# Designing an antibody against a DUF1918 protein

The target is a DUF1918 domain-containing protein from Nocardioidaceae: MDNEPNVILRGGPADGEVRRLPELGEPMPYEDEGGGSITYFDTGETAEQAGVALRVYEPHRRPG

The starting antibody Fv, with each chain numbered sequentially: VH: QVQLLQSGAELVRPGSSVKISCKASGYTFTNDEMHWVKQRPGQGLEWIGQINLDDGTTHYNGNFRDKATLTADKSSSTAYMHLSSLTSEDSAVYFCAREDDKTLSMAYWGQGTLVTVSA VL: DIQMTQSPASLSVSVGETVTITCRASENIRLLLIWYQQKQGKSPQLLVYAASKLADGVPSRFSGSGSGTQYSLKINSLQSEDFGSYYCQHYGNDSLTFGAGTKLEIK

The two are predicted to dock like this:
Amino acid sequence: MDNEPNVILRGGPADGEVRRLPELGEPMPYEDEGGGSITYFDTGETAEQAGVALRVYEPHRRPG
Amino acid sequence: QVQLLQSGAELVRPGSSVKISCKASGYTFTNDEMHWVKQRPGQGLEWIGQINLDDGTTHYNGNFRDKATLTADKSSSTAYMHLSSLTSEDSAVYFCAREDDKTLSMAYWGQGTLVTVSA
Amino acid sequence: DIQMTQSPASLSVSVGETVTITCRASENIRLLLIWYQQKQGKSPQLLVYAASKLADGVPSRFSGSGSGTQYSLKINSLQSEDFGSYYCQHYGNDSLTFGAGTKLEIK
């Protein structure tokens, strides 16, 4: 099914949201409400939600 | 087509300073992070720091915090690196590199600026 | 800071051979691993991102793999244009670190 989600976002402004990405492993840019941008990256972990396997993506932070 | 054009080679004396530039052109960036990287002759790559070209926010490798100062001019899409108190250890090629959100990497590199510190 | 241990430091090989370059991180870096290629006298170029994804225009004889703390770059059927230096890099949530590099030389 082309509409099934394959990604869950963990952390950051999109925490808990699901997505359907055409290719797993590709980083996912995300624009938050303040106009800033954050990139979510594939962690390699898998989570299950309602019987659907979802790849976990987490926000990238720049080193300080 | 993204291009990063760096200022020309520098021949300078120990104890002096140098400021090199990196001008970005060729498309509208969604990621404003510009990185600087050092490479001594025959050696590997060493990250110096990064600067956000939009708001000027900087992050440094601790080894360079007292050596390099990064600044930017948003209106010209130009990043600058000032190197102070130069010694022979600072003789290197210095690259600027622009970050890309799609790859989460330094996807675009300048041509490098050779700095030679010689008595 | 995360340490990146890259091996070998240099490798002398012939055209047509297959090579593997490895990069070991001091802690789990969760696929935030990038490979760059640098030909003699040139700027580095992006080769692999997100541990295994080929950048646009990179030949399919290159492949990246790995997870956790161990990552590899493999070059199948080496071509003459592949000689040069290769660097891994971690750009994660708390560090940005290059490996020391691997110089790939013609035998």
């Amino acid at each position: 099914m082309d509409n099934e989600p394959n990604v869950i976002l963990r952390g950051g402004p999109a925490d808990g949201e699901v997505r359907r990405l055409p290719e797993l492993g590709e980083p996912m840019p995300y624009e938050d409400e303040g106009g800033g941008s954050i990139t979510y990256f594939d962690t390699g972990e898998t989570a299950e939600q309602a019987g659907v396997a979802l790849r976990v993506y987490e926000p990238h932070r720049r080193p300080g | 087509q993204v291009q990063l054009l760096q200022s020309g080679a520098e021949l300078v004396r120990p104890g002096s300073s140098v400021k090199i530039s990196c001008k970005a052109s060729g498309y509208t960036f969604t990621n404003d992070e510009m990185h600087w990287v050092k490479q001594r002759p025959g050696q590997g790559l060493e990250w110096i720091g990064q600067i956000n070209l939009d708001d000027g926010t900087t992050h440094y490798n601790g080894n360079f915090r007292d050596k390099a100062t990064l600044t930017a001019d948003k209106s010209s899409s130009t990043a600058y690196m000032h190197l102070s108190s130069l010694t022979s250890e600072d003789s290197a090629v210095y690259f600027c590199a622009r970050e890309d959100d799609k790859t989460l990497s330094m996807a675009y590199w300048g041509q490098g600026t050779l700095v030679t510190v010689s008595a | 800071d995360i340490q990146m241990t890259q091996s070998p430091a240099s490798l002398s090989v012939s055209v047509g051979e297959t090579v593997t370059i490895t990069c070991r991180a001091s802690e789990n870096i969760r696929l935030l691993l990038i490979w760059y290629q640098q030909k003699q006298g040139k700027s580095p170029q992006l080769l692999v991102y997100a541990a295994s994804k080929l950048a646009d225009g990179v030949p399919s004889r290159f492949s990246g793999s790995g997870s956790g703390t161990q990552y590899s770059l493999k070059i199948n059927s080496l071509q003459s244009e592949d000689f040069g230096s290769y660097y891994c890099q971690h750009y994660g949530n708390d560090s940005l670190t290059f490996g020391a590099g691997t110089k790939l030389e013609i035998k």

All structures here are generated by a model, and all effects on binding are predicted from them rather than measured.

## 1. Heavy Q50R

What does an arginine in CDR-H2 do? Heavy Q50R is predicted to improve binding and becomes the current lead. The glutamine only grazes target R62 and P63, whereas the longer arginine lies against target R61. The added packing may outweigh the cost of bringing two positive charges together.

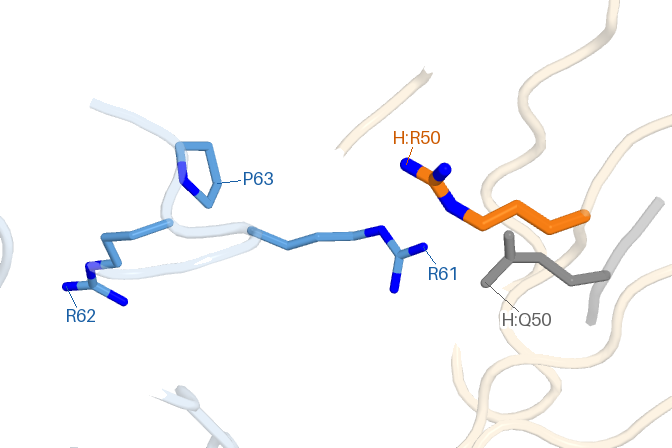
Heavy Q50R beside target R61, R62 and P63, with the old side chain gray, the new one orange and the target's residues blue. These views use one predicted model apiece and draw its polar contacts as dashes; only those that persist from model to model count as bonds in the text.

## 2. Heavy D101Q

Does CDR-H3 need this negative charge? Heavy D101Q outperforms the current lead in silico and is carried forward. The aspartate skims target P27, P29, S37 and T39, and the glutamine skims just P27 and T39, so contacts do not explain the gain. Shedding a negative charge may suit this acidic target.

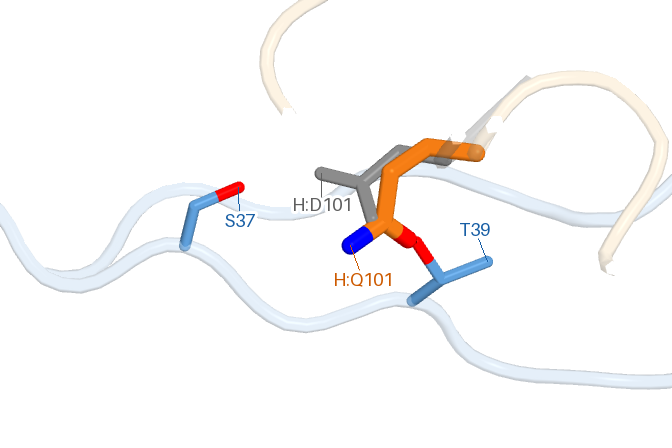
Heavy D101Q near target S37 and T39.

## 3. Heavy R50Q/light N93K

What if heavy position 50 reverts while CDR-L3 gains a lysine? The variant is expected to be a much weaker binder. Heavy R50 now only brushes target P63, but light N93 rests on target R61 and hydrogen-bonds to its backbone. The variant has no reliable docking geometry. Lysine might be repelled by R61, though either swap could be responsible.

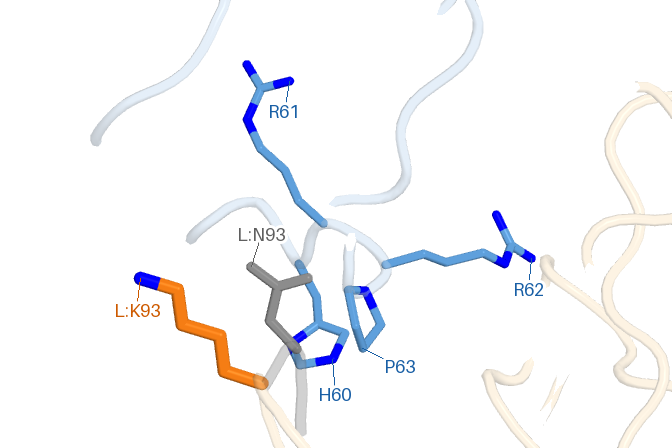
Light N93K with target H60, R61, R62 and P63.

## 4. Heavy L104G

How much does one CDR-H3 side chain matter? Heavy L104G is predicted to impair binding severely. The leucine nestles against target P27, T39 and H60, and with glycine the model cannot place the antibody convincingly. The swap probably removes a hydrophobic anchor and may also loosen the loop.

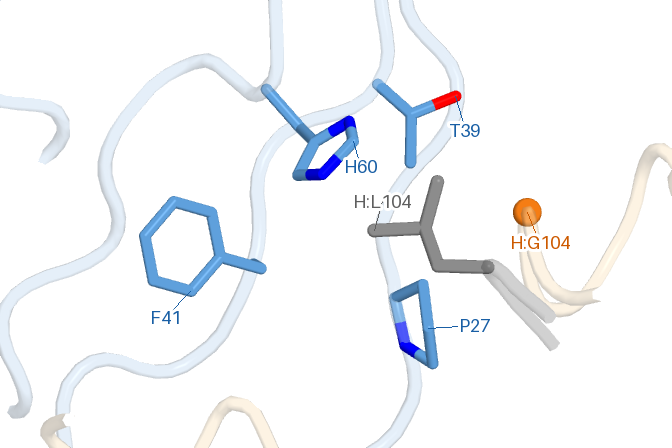
Heavy L104G, laid onto the earlier design's pose, with target P27, T39, F41 and H60.

## 5. Light L31G

Does a leucine in CDR-L1 behave the same way? Light L31G also underperforms badly in silico. L31 covers target D42, T43 and G44, and no dependable complex emerges without it. Even this polar stretch seems to need a side chain resting on it.

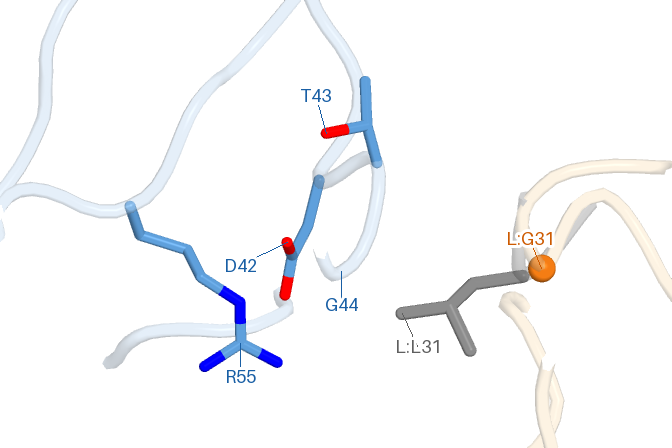
Light L31G, laid onto the earlier design's pose, with target D42, T43, G44 and R55.

## 6. Light L32R

How does a charge fare at the next CDR-L1 position? Light L32R is predicted to bind more weakly. It trades packing on target F41 and H60 for a salt bridge to target E58.

Its neighbors shift too. Heavy L104 leaves target P27 and T39 for F41, while light R30 loses F41 and approaches the like-charged target R10. Light N28 gains a hydrogen bond to target E45, but the new polar contacts apparently cannot repay the disrupted packing.

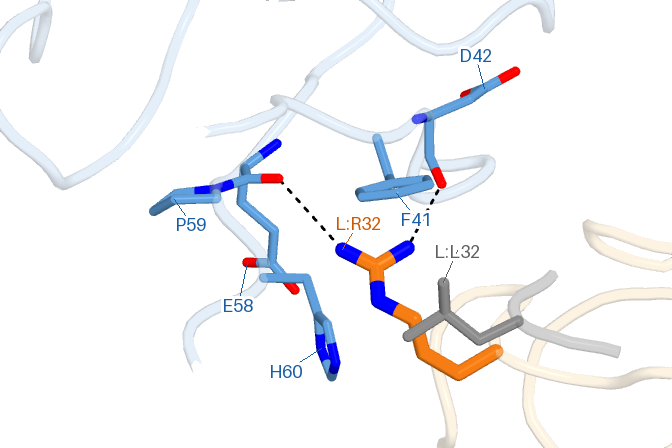
Light L32R with target F41, D42, E58, P59 and H60.

## 7. Light L32F

What about an aromatic ring there? Light L32F is computed to be strongly unfavorable. Phenylalanine might seem a natural partner for the target F41 and H60 rings that leucine touches, yet the model finds no trustworthy arrangement. Shape may matter as much as hydrophobicity.

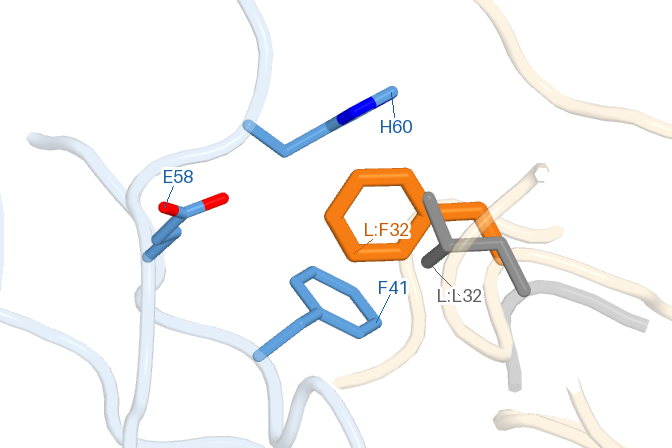
Light L32F with target F41, E58 and H60.

## 8. Light L32W

Does a larger ring change the answer? Light L32W is likewise expected to be a far weaker binder. Leucine's fit against target F41 and H60 gives way to an uncertain docking. All three replacements are larger than leucine, which suggests limited room.

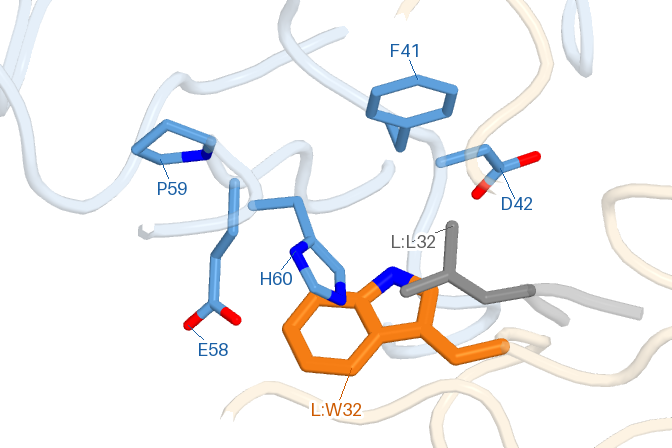
Light L32W with target F41, D42, E58, P59 and H60.

## 9. Light R30L/Y91R

What happens when CDR-L1 loses an arginine and CDR-L3 gains one? The pair is predicted to bind much more weakly. Light R30 lies across target F41 and T43 and forms a salt bridge with E58, while light Y91 holds target H60 through packing and a backbone hydrogen bond. The variant yields no credible complex. Leucine cannot make that salt bridge, but the simultaneous loss of the ring prevents assigning blame.

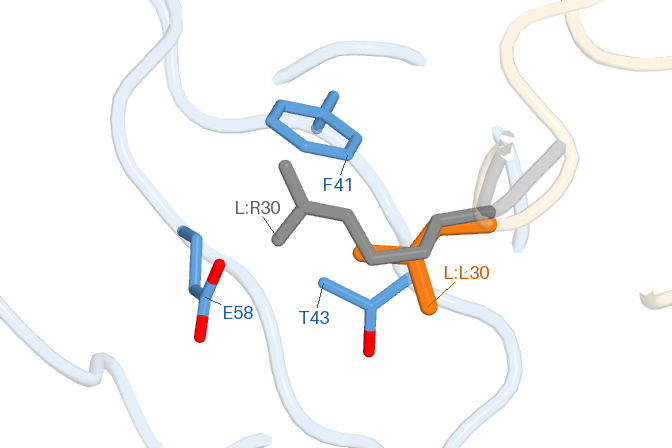
Light R30L, laid onto the earlier design's pose, with target F41, T43 and E58.

## 10. Heavy R50Q/light L31P

How does the heavy-chain reversion combine with a proline in CDR-L1? This variant falls far below the current lead in silico. Of leucine's three partners, target D42, T43 and G44, proline keeps only T43. Heavy position 50 trades a glancing touch on target P63 for one on R62. Light N93 picks up target H60, and light R30 nears the positive target R10.

Reduced coverage at light position 31 would fit the glycine result, although the reversion may contribute.

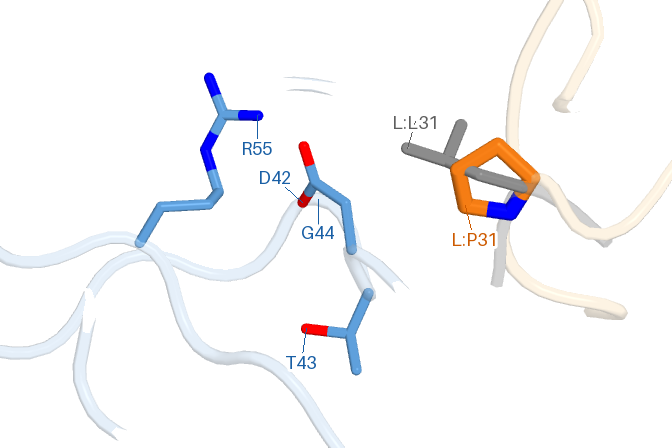
Light L31P with target D42, T43, G44 and R55.

## 11. Light Y91F/N93F

What do two phenylalanines do in CDR-L3? Light Y91F/N93F is predicted to bind more tightly and becomes the current lead. Light F91 keeps the packing and backbone hydrogen bond to target H60, neither of which needs tyrosine's hydroxyl. Light F93 gives up asparagine's hydrogen bond to target R61 but lies against both H60 and R61. Broader ring contact is a plausible benefit, though neither swap is tested alone.

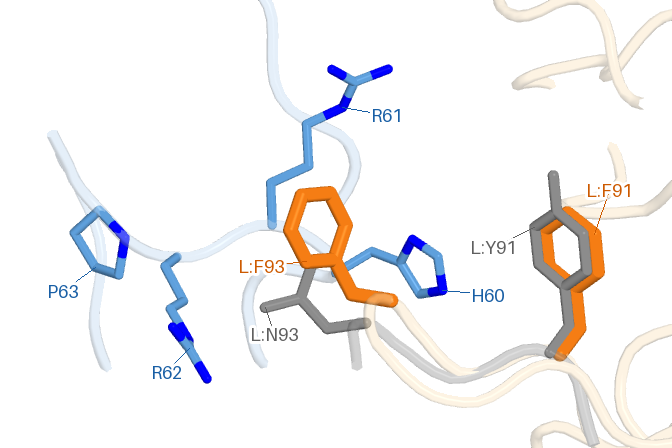
Light Y91F/N93F with target H60, R61, R62 and P63.

## 12. Heavy E33A/light R30N

What follows from neutralizing one charge in each chain's first CDR? The pair is computed to be highly unfavorable. Heavy E33, initially paired with target R62, has no consistent partner in the current lead. Light R30 still engages target F41, T43 and E58, making its loss the likelier cause. However, the swaps are not separated, and the variant's docking is too uncertain to inspect.

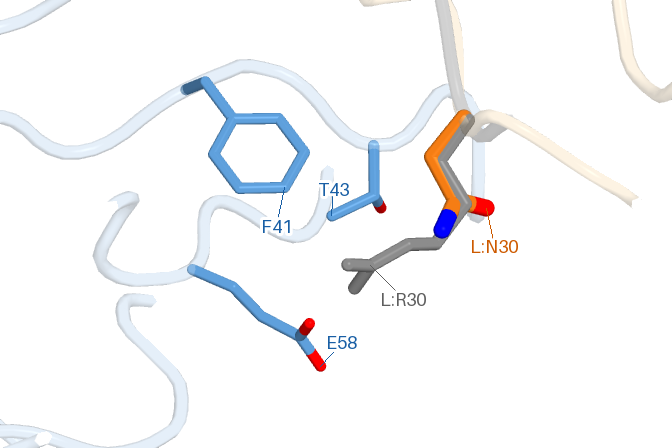
Light R30N, laid onto the earlier design's pose, with target F41, T43 and E58.

## 13. Light L32F

Does this swap behave differently now that CDR-L3 has changed? Light L32F is again predicted to impair binding greatly. Leucine still sits against target F41 and H60, and phenylalanine still gives no reliable complex. The preference for leucine holds in both backgrounds.

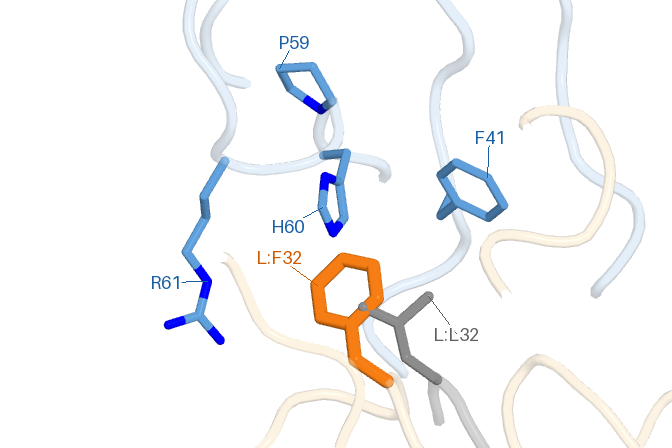
Light L32F with target F41, P59, H60 and R61.

## 14. Light F91R/G92N

How do two polar side chains fare within CDR-L3? Light F91R/G92N underperforms by a wide margin in silico. Light F91 rests on target H60 and bonds to it through the backbone, while light G92 just brushes it. The variant does not dock convincingly. Arginine may be a poor substitute for the ring, or asparagine may crowd a spot suited to glycine.

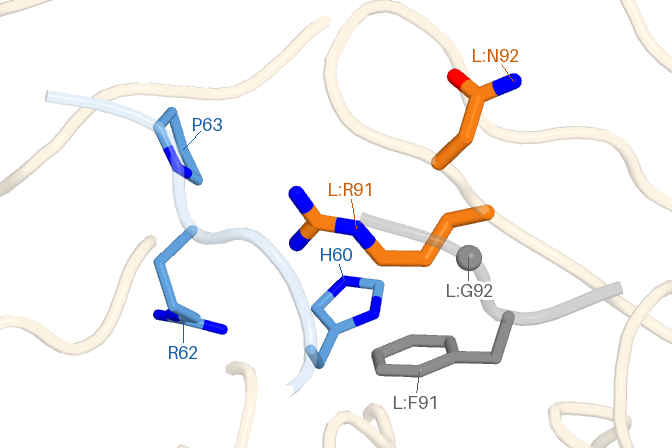
Light F91R/G92N with target H60, R62 and P63.

## 15. Light F93K/D94N

What if CDR-L3 becomes more positive? Light F93K/D94N is expected to be a much weaker binder. In the current lead, light F93 covers target H60 and R61, and light D94 forms a salt bridge with target R62. The variant has no dependable placement. Together the swaps remove a ring and an acid and add a positive charge beside two arginines, probably a poor match.

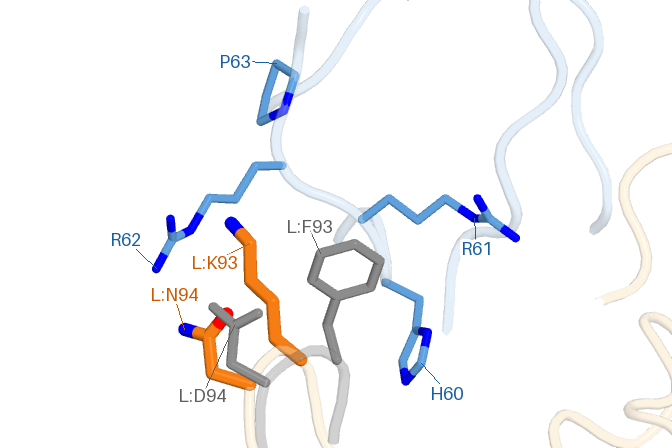
Light F93K/D94N, laid onto the earlier design's pose, with target H60, R61, R62 and P63.

## What this target wants

The best design carries heavy Q50R/D101Q and light Y91F/N93F. It has a confidently modelled interface and is predicted to bind far more tightly than the start.

Its sequence is: VH: QVQLLQSGAELVRPGSSVKISCKASGYTFTNDEMHWVKQRPGQGLEWIGRINLDDGTTHYNGNFRDKATLTADKSSSTAYMHLSSLTSEDSAVYFCAREDQKTLSMAYWGQGTLVTVSA VL: DIQMTQSPASLSVSVGETVTITCRASENIRLLLIWYQQKQGKSPQLLVYAASKLADGVPSRFSGSGSGTQYSLKINSLQSEDFGSYYCQHFGFDSLTFGAGTKLEIK

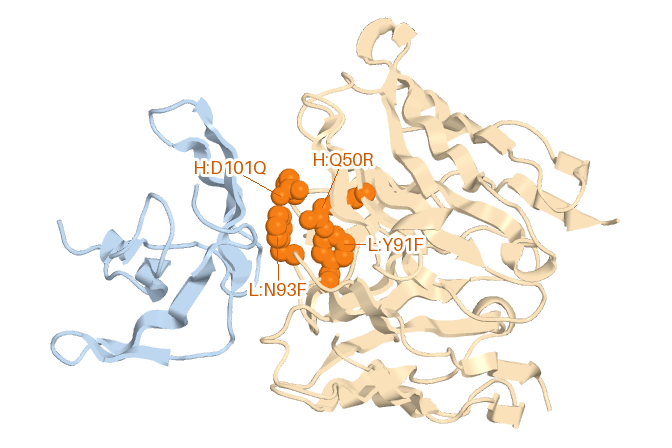
The final complex, with the target pale blue, the binder pale orange and the side chains that differ from the start as orange spheres.

The predictions favor three leucines, each supported by single swaps: heavy L104 on target P27, T39 and H60, light L31 on target D42 to G44, and light L32 on target F41 and H60. They also favor arginine at heavy 50, despite its lack of a lasting contact, and neutral glutamine at heavy 101, which hydrogen-bonds to target T39 in the final model.

Paired swaps point, less directly, to aromatic rings at light 91 and 93 against target H60 and R61. They also support complementary charges, with light R30 facing target E58 and light D94 facing target R62. Light Y49 and K53 hold the target's E23 to P27 loop with packing, hydrogen bonds and a salt bridge, though neither is varied.

The computed results argue against stripping heavy 104 or light 31 down to glycine and against enlarging light 32, even to gain a salt bridge. More tentatively, they discourage removing light R30 or placing positive side chains at light 91 and 93, beside the target's arginines.